The target is the archaeal large ribosomal subunit protein eL18: MGRKVTGPQDINVRRIIRQLENTRIKVWKEVASYLKKARRKRVEANLGRINRITNDGEVIVIPGKLLGTGMIDKKITIGALSWSKGAKRKAEEAGITLLELSDIVKQNPSGANVKLVC

The starting design is a 68-residue minibinder: MKEEGKAKSFEEALEIARYILSKYGLDLNNYLYEYKGSYDVFKLYNKDDRLIAKIILNDDGTYIIEII

The predicted pose of the binder on its target:
Amino acid sequence: MGRKVTGPQDINVRRIIRQLENTRIKVWKEVASYLKKARRKRVEANLGRINRITNDGEVIVIPGKLLGTGMIDKKITIGALSWSKGAKRKAEEAGITLLELSDIVKQNPSGANVKLVC
Amino acid sequence: MKEEGKAKSFEEALEIARYILSKYGLDLNNYLYEYKGSYDVFKLYNKDDRLIAKIILNDDGTYIIEII
């Protein structure tokens, strides 16, 4: 009864936190730290901001939600905890590789050249 | 303009940067954290997403903040 059972998102978040911490890499531990915070304190980053502060070929990680506001014309990889439908559509239209956090950490466990948008 | 010092963590270095920026009438709105292995680079942006400062934080806690 009530909301005592954590949903699939909570289970996935706990799994991702453990995965990030197990790397023992500073940037992934920092992502885990953000995910441990209350949901209202998680990062939200829109595509327009990402477009203005990044360059082609970069690997971008958002310790939170990707939002679809703004335009994006960069060829980048974005990893995020979640994204809006608008963000997913615009990323697909721009040819952006959009990954869940578990996938992007698997592809780059050392965190080399990862840029964390906060 | 450069400021140098020592911080116990990157969070402390960011708070120092906020304080320094406020003395110049600048507001920190977002930042980009670049992990370089042996040191960290933080690029600090205003509300218009223009770069206003950089912090280089070394493993030993020493930092350099450059105001643009």
């Amino acid at each position: 009864m009530g909301r005592k059972v954590t949903g699939p998102q909570d289970i996935n978040v706990r799994r991702i936190i453990r995965q990030l911490e197990n790397t023992r890499i500073k940037v992934w531990k920092e992502v885990a730290s953000y995910l441990k915070k209350a949901r209202r304190k998680r990062v939200e980053a829109n595509l327009g901001r990402i477009n203005r502060i990044t360059n082609d070929g970069e690997v971008i990680v958002i310790p939170g939600k990707l939002l679809g506001t703004g335009m994006i014309d960069k060829k980048i990889t974005i990893g995020a905890l979640s994204w809006s439908k608008g963000a997913k559509r615009k990323a697909e239209e721009a040819g952006i590789t959009l990954l869940e956090l578990s996938d992007i950490v698997k592809q780059n466990p050392s965190g080399a050249n990862v840029k964390l948008v906060c | 303009m450069k400021e140098e010092g020592k911080a116990k963590s990157f969070e402390e270095a960011l708070e120092i940067a906020r304080y320094i920026l406020s003395k110049y009438g600048l507001d920190l709105n977002n930042y980009l954290y670049e992990y370089k292995g042996s040191y960290d680079v933080f690029k600090l942006y205003n509300k218009d997403d223009r770069l206003i400062a950089k912090i280089i934080l070394n493993d030993d806690g020493t930092y350099i903040i450059e105001i643009i």

The site centres on the target's C-terminal strand, K115 to C118, which pairs with the binder's second strand through backbone hydrogen bonds. On one side lie the target's I25 and its helical residues K26, V27, E30 and Y34; on the other, a target helix presents R49, R52 and I53. Nothing here has been measured: the structures and all effects on binding are a model's predictions. Each candidate is built on the best design so far, the baseline.

The first candidate is Y45F, on the binder's third strand, where the tyrosine rests against target I53. Should this edit be made, recognition of the target is predicted to improve. The phenylalanine keeps the same contact, so the likely gain is the removal of a polar hydroxyl beside an aliphatic side chain. F45 enters the baseline.

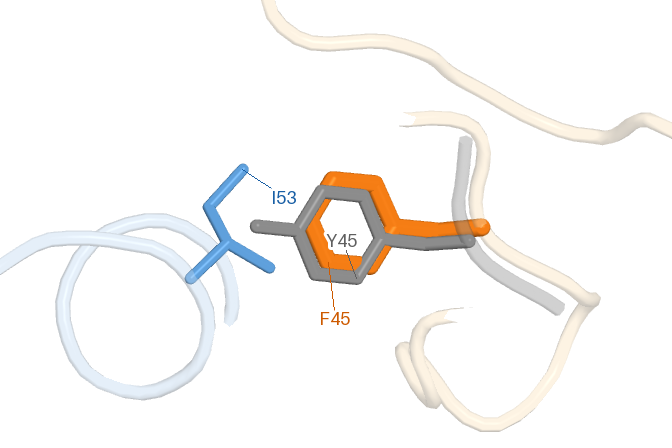
Y45F is shown beside target I53, with the old side chain gray, the new one orange and the target's residues blue. These views use one predicted model apiece and draw its polar contacts as dashes; the text counts only contacts that most of the models share.

N30M alters a second-strand asparagine that only grazes target R49 and C118. Following this edit, the binder is expected to bind less tightly, and the baseline stands. The methionine does reach target R49 and I53, but binder Y33 loses target E30, and binder Y35 loses target I25 and V27. The local gain seems to cost packing farther along the strand.

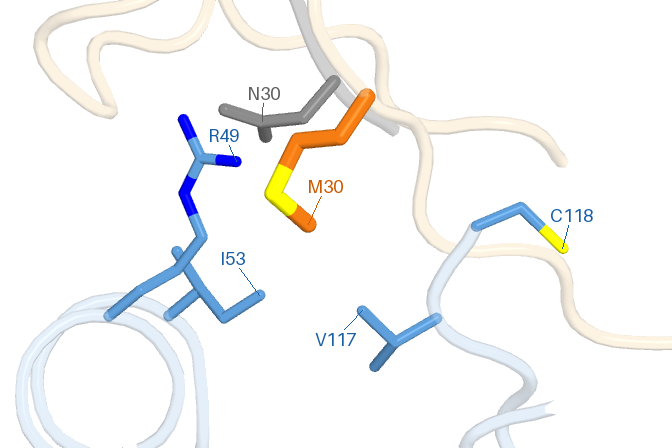
N30M is shown with target R49, I53, V117 and C118.

L32F+Y33K changes the middle of that strand, where L32 touches target K115 and V117, and Y33 lies against target V27, E30 and L116 while pairing with the L116 backbone. Once these edits are introduced, the design becomes a far weaker binder in the model and is set aside. No reliable bound arrangement emerges. Crowding at 32 or a charge replacing the ring at 33 could each be responsible.

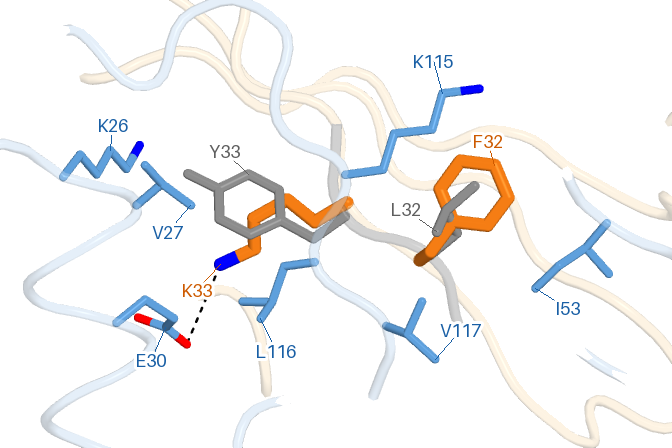
L32F+Y33K is shown with target K26, V27, E30, I53, K115, L116 and V117.

Y31L+F45Y restores the hydroxyl beside target I53 and replaces a second-strand tyrosine that hydrogen-bonds to target Y34 and both packs and pairs with target C118. Set against the baseline, the pair is computed to be worse and is dropped. L31 keeps the C118 contacts without the bond to Y34, and Y45 still meets I53. Undoing Y45F may be explanation enough, so this says little about leucine itself.

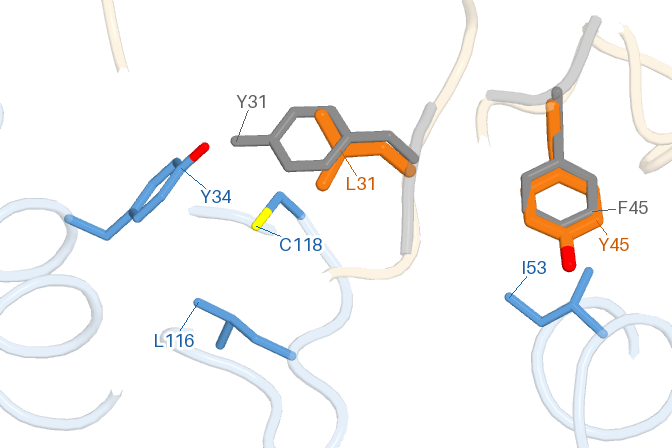
Y31L+F45Y is shown with target Y34, I53, L116 and C118.

L32A+Y35F trims the leucine lying on target K115 and V117 and takes the hydroxyl from Y35, which contacts target I25, K26, V27 and G111 and pairs with the target V114 backbone. When introduced into this binder, the edits greatly impair predicted binding, and neither is kept. The model cannot place the binder with confidence. Lost leucine packing is a plausible cause, though the edit at 35 may contribute.

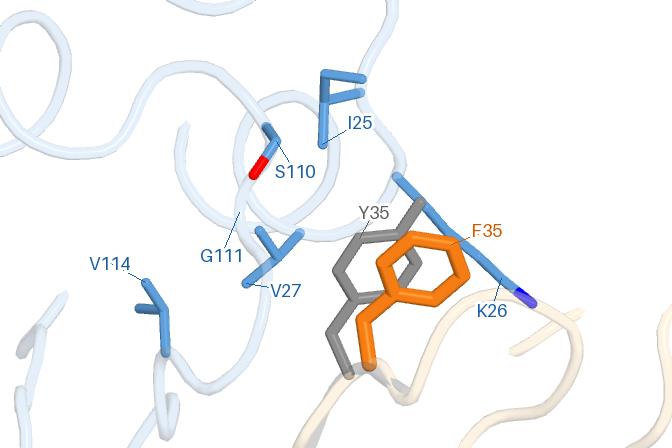
Y35F is shown with target I25, K26, V27, S110, G111 and V114.

In F10R+D49E, the first-helix phenylalanine being replaced leans on target E30, while the loop aspartate touches target R52 and I53 and forms a salt bridge with R52. Should both edits be made, modelled recognition deteriorates sharply, so the baseline stays. There is no trustworthy complex to inspect. Both new charges look complementary to the target, which suggests that charge matching cannot substitute for shape and reach.

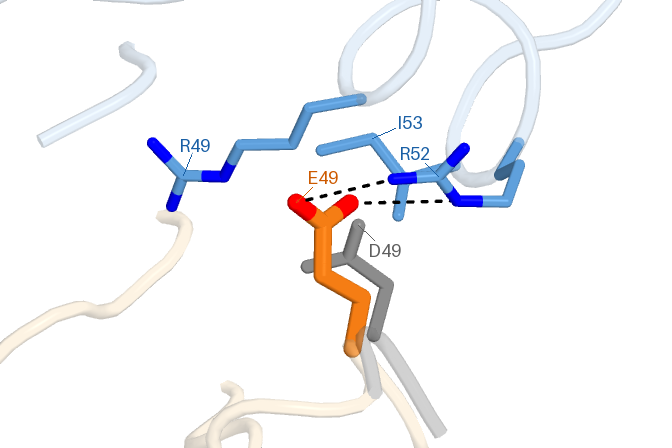
Binder D49E is shown with target R49, R52 and I53.

Y33F+D40A removes the hydroxyl from the ring on target V27, E30 and L116, along with the third-strand carboxylate that pairs with target K26. Following these edits, the binder is predicted to hold less tightly, and they are discarded. F33 retains the tyrosine's contacts, whereas A40 makes no lasting contact, and binder F10 shifts from target E30 to K26. The missing salt bridge is the likelier culprit, although it is not tested alone.

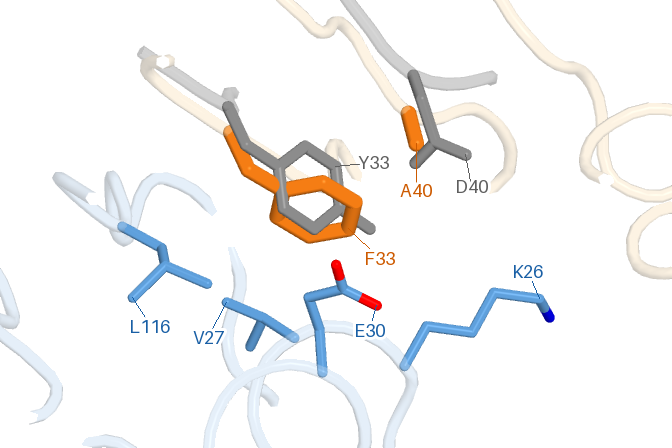
Y33F+D40A is shown with target K26, V27, E30 and L116.

N30M+Y31I revisits the asparagine that skims target R49 and C118, together with the tyrosine that engages target Y34 and C118. Once the pair is introduced, the design becomes a far tighter binder by prediction, and the new baseline. M30 lies against target R49 and V117, I31 preserves the packing and backbone bond with C118, and binder N29 and N46 gain hydrogen bonds to target R49. Binder E11 also no longer sits near the like charge of target E30.

Since N30M alone is unfavourable, Y31I makes the difference in this setting, though whether it needs the methionine is unknown. A β-branched residue suits a strand and may seat this one better, even without the hydrogen bond to target Y34.

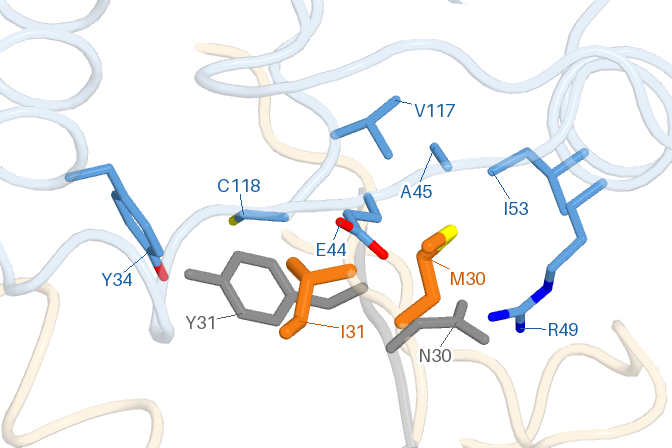
N30M+Y31I is shown with target Y34, E44, A45, R49, I53, V117 and C118.

L32F+E34L replaces second-strand residues that both touch target K115, with the glutamate also forming a salt bridge. Relative to the baseline, the computed result is far worse, and the candidate is rejected. It finds no dependable docking position, perhaps because the lysine loses its counter-charge just as a bulky ring arrives beside it.

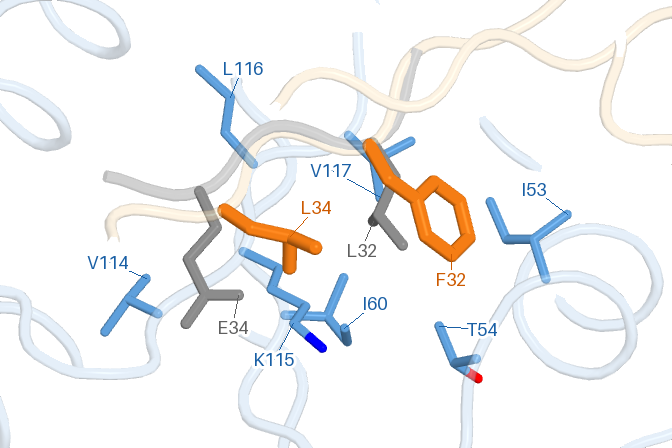
L32F+E34L, laid onto the earlier design's pose, is shown with target I53, T54, I60, V114, K115, L116 and V117.

Y33F+E34S edits the tyrosine now resting on target V27 and L116 and shortens the glutamate paired with target K115. In this binder, the edits severely impair predicted binding and are left behind. F33 keeps its hold on L116 but trades V27 for target E30, and S34 touches K115 without a salt bridge. Loss of that charge pair probably matters, though Y33F may share the blame.

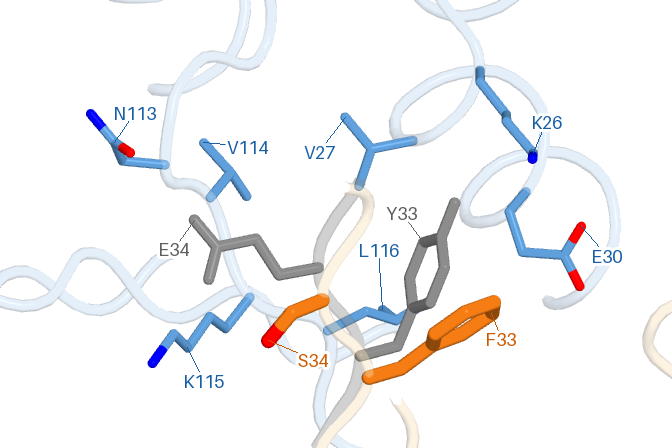
Y33F+E34S is shown with target K26, V27, E30, N113, V114, K115 and L116.

I31M+L32Y changes the neighbours that sit against target C118 and K115, respectively. Should these edits be made, recognition is expected to fall steeply, so both original residues stay. The bound geometry is too uncertain to read. Giving up β-branching could hurt, and this is another unfavourable candidate with an aromatic ring at 32, although that ring never comes alone.

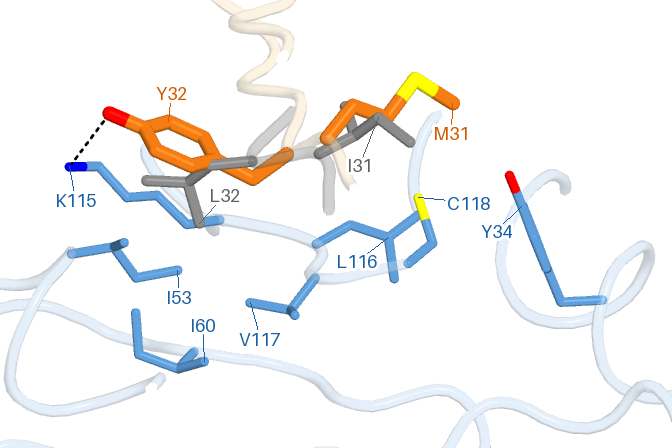
I31M+L32Y is shown with target Y34, I53, I60, K115, L116, V117 and C118.

D40L+F45L puts leucines on the third strand in place of the aspartate bridging to target K26 and the ring on target I53. Following this change, the binder is modelled to bind much less tightly, and the baseline is retained. Each leucine only brushes its partner, and binder I31 loses its packing against target C118. Leucine apparently supplies neither the charge useful at 40 nor the reach useful at 45.

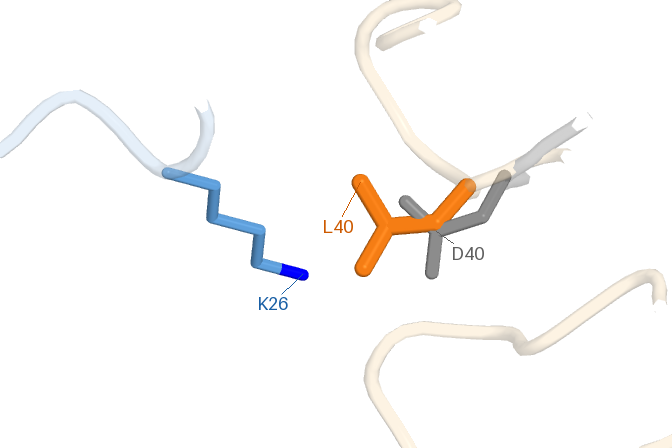
D40L is shown with target K26.

L32V is a single edit to the leucine against target K115. Once it is introduced, the design becomes a weaker binder in the prediction, and leucine is kept. Valine still touches K115, but binder E34 loses its salt bridge to that lysine. Leucine may help position the lysine for its partner, and β-branching is evidently no general recipe for this strand.

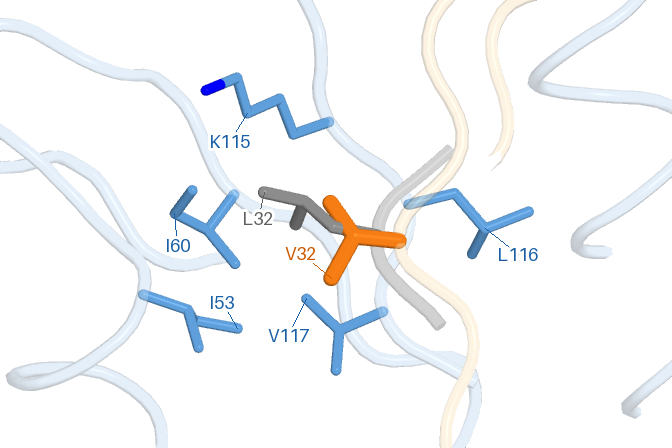
L32V is shown with target I53, I60, K115, L116 and V117.

D40Q+D49W neutralises the aspartate paired with target K26 and the loop aspartate that now bridges target R49 and R52. Compared with the baseline, it is predicted to be far worse and goes no further. No convincing complex forms in the model. Removing acids from both basic flanks is a reasonable explanation, with the bulk of tryptophan a possible added burden.

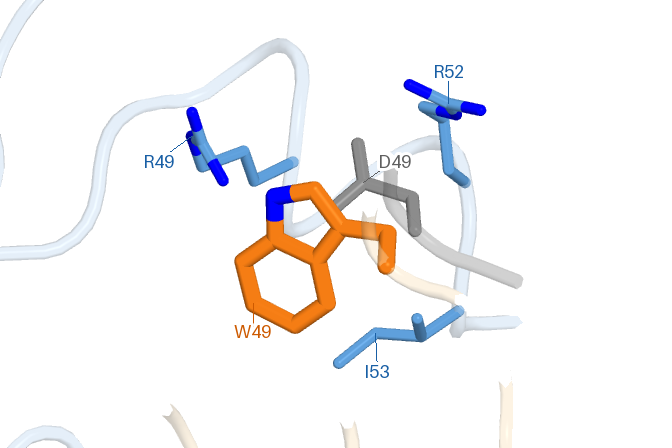
Binder D49W is shown with target R49, R52 and I53.

F42Y+N46D alters a third-strand phenylalanine with no persistent target contact and a loop asparagine with a backbone hydrogen bond to target R49. When introduced together, the edits strongly impair computed binding and are not adopted. Y42 remains out of contact, D46 keeps the backbone bond, and binder F10 loses target E30. These contacts do not explain so large a drop.

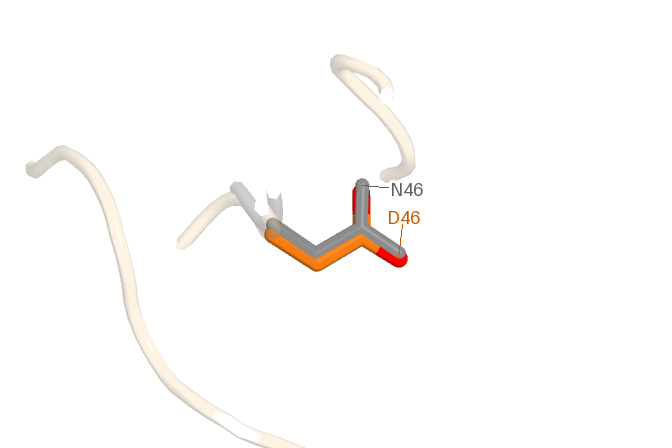
N46D is shown with no target residue close enough to be drawn.

F10H+N29D replaces the helix ring lying on target E30 and Y34 and the second-strand asparagine that hydrogen-bonds to target R49. Should the pair be introduced, predicted recognition improves, and both edits join the baseline. H10 touches and hydrogen-bonds to target E30, D29 forms a salt bridge with R49, and binder Y33 regains its contact with E30. An acid facing arginine is an attractive explanation, but the contributions cannot be separated.

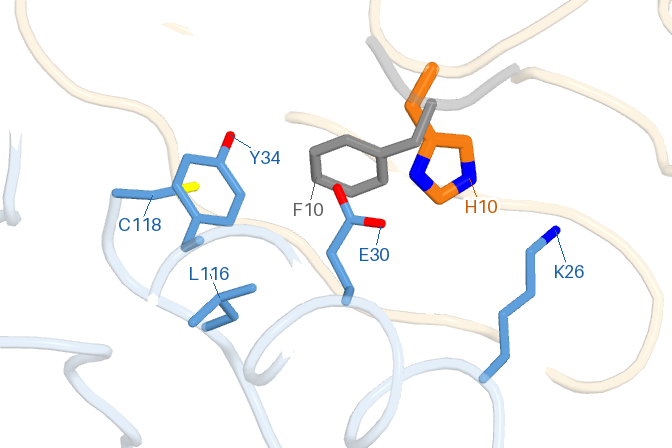
F10H is shown with target K26, E30, Y34, L116 and C118.

H10F+Y35M exchanges the histidine bonded to target E30 for the original ring and replaces a tyrosine that by now touches only target K26. Following these edits, the binder is expected to bind more tightly, and both are carried forward. F10 contacts target E30, Y34, L116 and C118, while M35 spreads over target I25, K26, V27 and G111. A flexible methionine may follow this surface better than a rigid ring, though the broader packing of F10 could count as much.

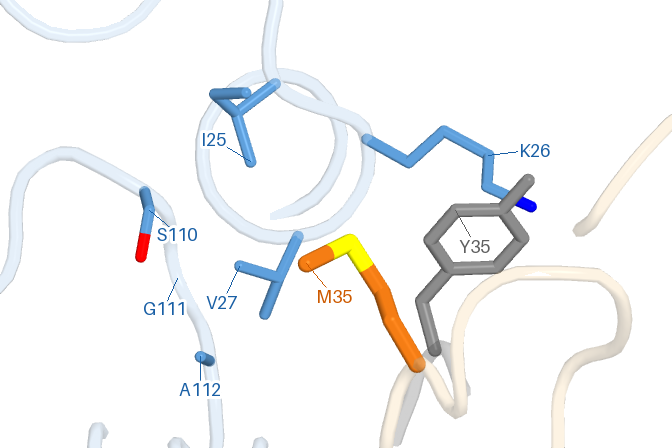
Y35M is shown with target I25, K26, V27, S110, G111 and A112.

D40A+N46F removes the carboxylate facing target K26 and puts a ring on the loop residue whose backbone bonds to target R49. Once these edits are made, the design becomes a much weaker binder in the model, and the baseline holds. F46 preserves the backbone bond, but A40 has no stable partner, binder F10 loses target Y34 and L116, and binder Y33 loses target V27. This fits a need for the acid at 40 without clearing the edit at 46.

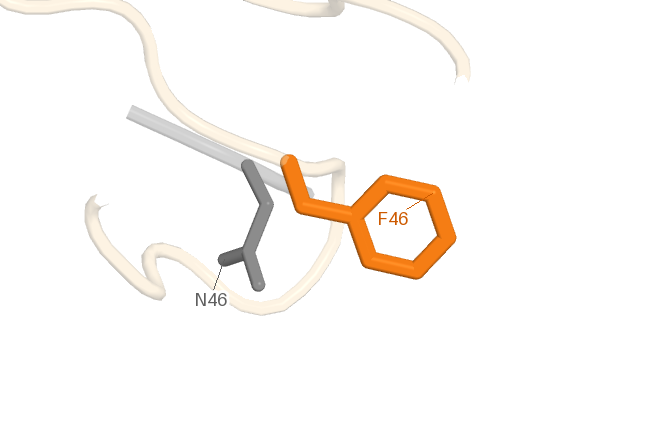
N46F is shown with no target residue near enough to be drawn.

The best design overall carries N29D+N30M+Y31I+Y35M+Y45F, has a confidently modelled interface and is predicted to bind far better than the start: MKEEGKAKSFEEALEIARYILSKYGLDLDMILYEMKGSYDVFKLFNKDDRLIAKIILNDDGTYIIEII

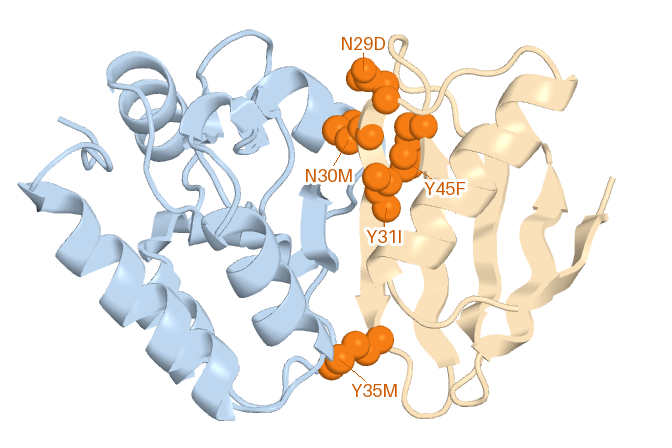
The whole final complex is shown with the target pale blue, the binder pale orange and the side chains that differ from the start as orange spheres.

For this target, the predictions favor a binder strand whose backbone pairs with target L116 and C118 and whose side chains pack on either side. That means isoleucine at 31 against target C118, accompanied by methionine at 30 against target R49, I53 and V117; leucine at 32 beside target K115; tyrosine at 33 over target V27 and L116; and methionine at 35 along target I25 to V27. Phenylalanine is preferred at 45, against target I53, and suits position 10, where histidine also appears in an improved candidate.

Around this core, the predictions favor acids facing the target's basic residues: binder D29 with target R49, binder D49 with target R49 and R52, binder E34 with target K115, and binder D40 and D59 with target K26. They argue against neutralising 34, 40 or 49, shrinking or enlarging L32, putting a positive charge in place of the rings at 10 or 33, replacing N46, and adding M30 while 31 is still tyrosine. Most of these cautions rest on paired edits, so they are firmer for the combinations tried than for any one residue.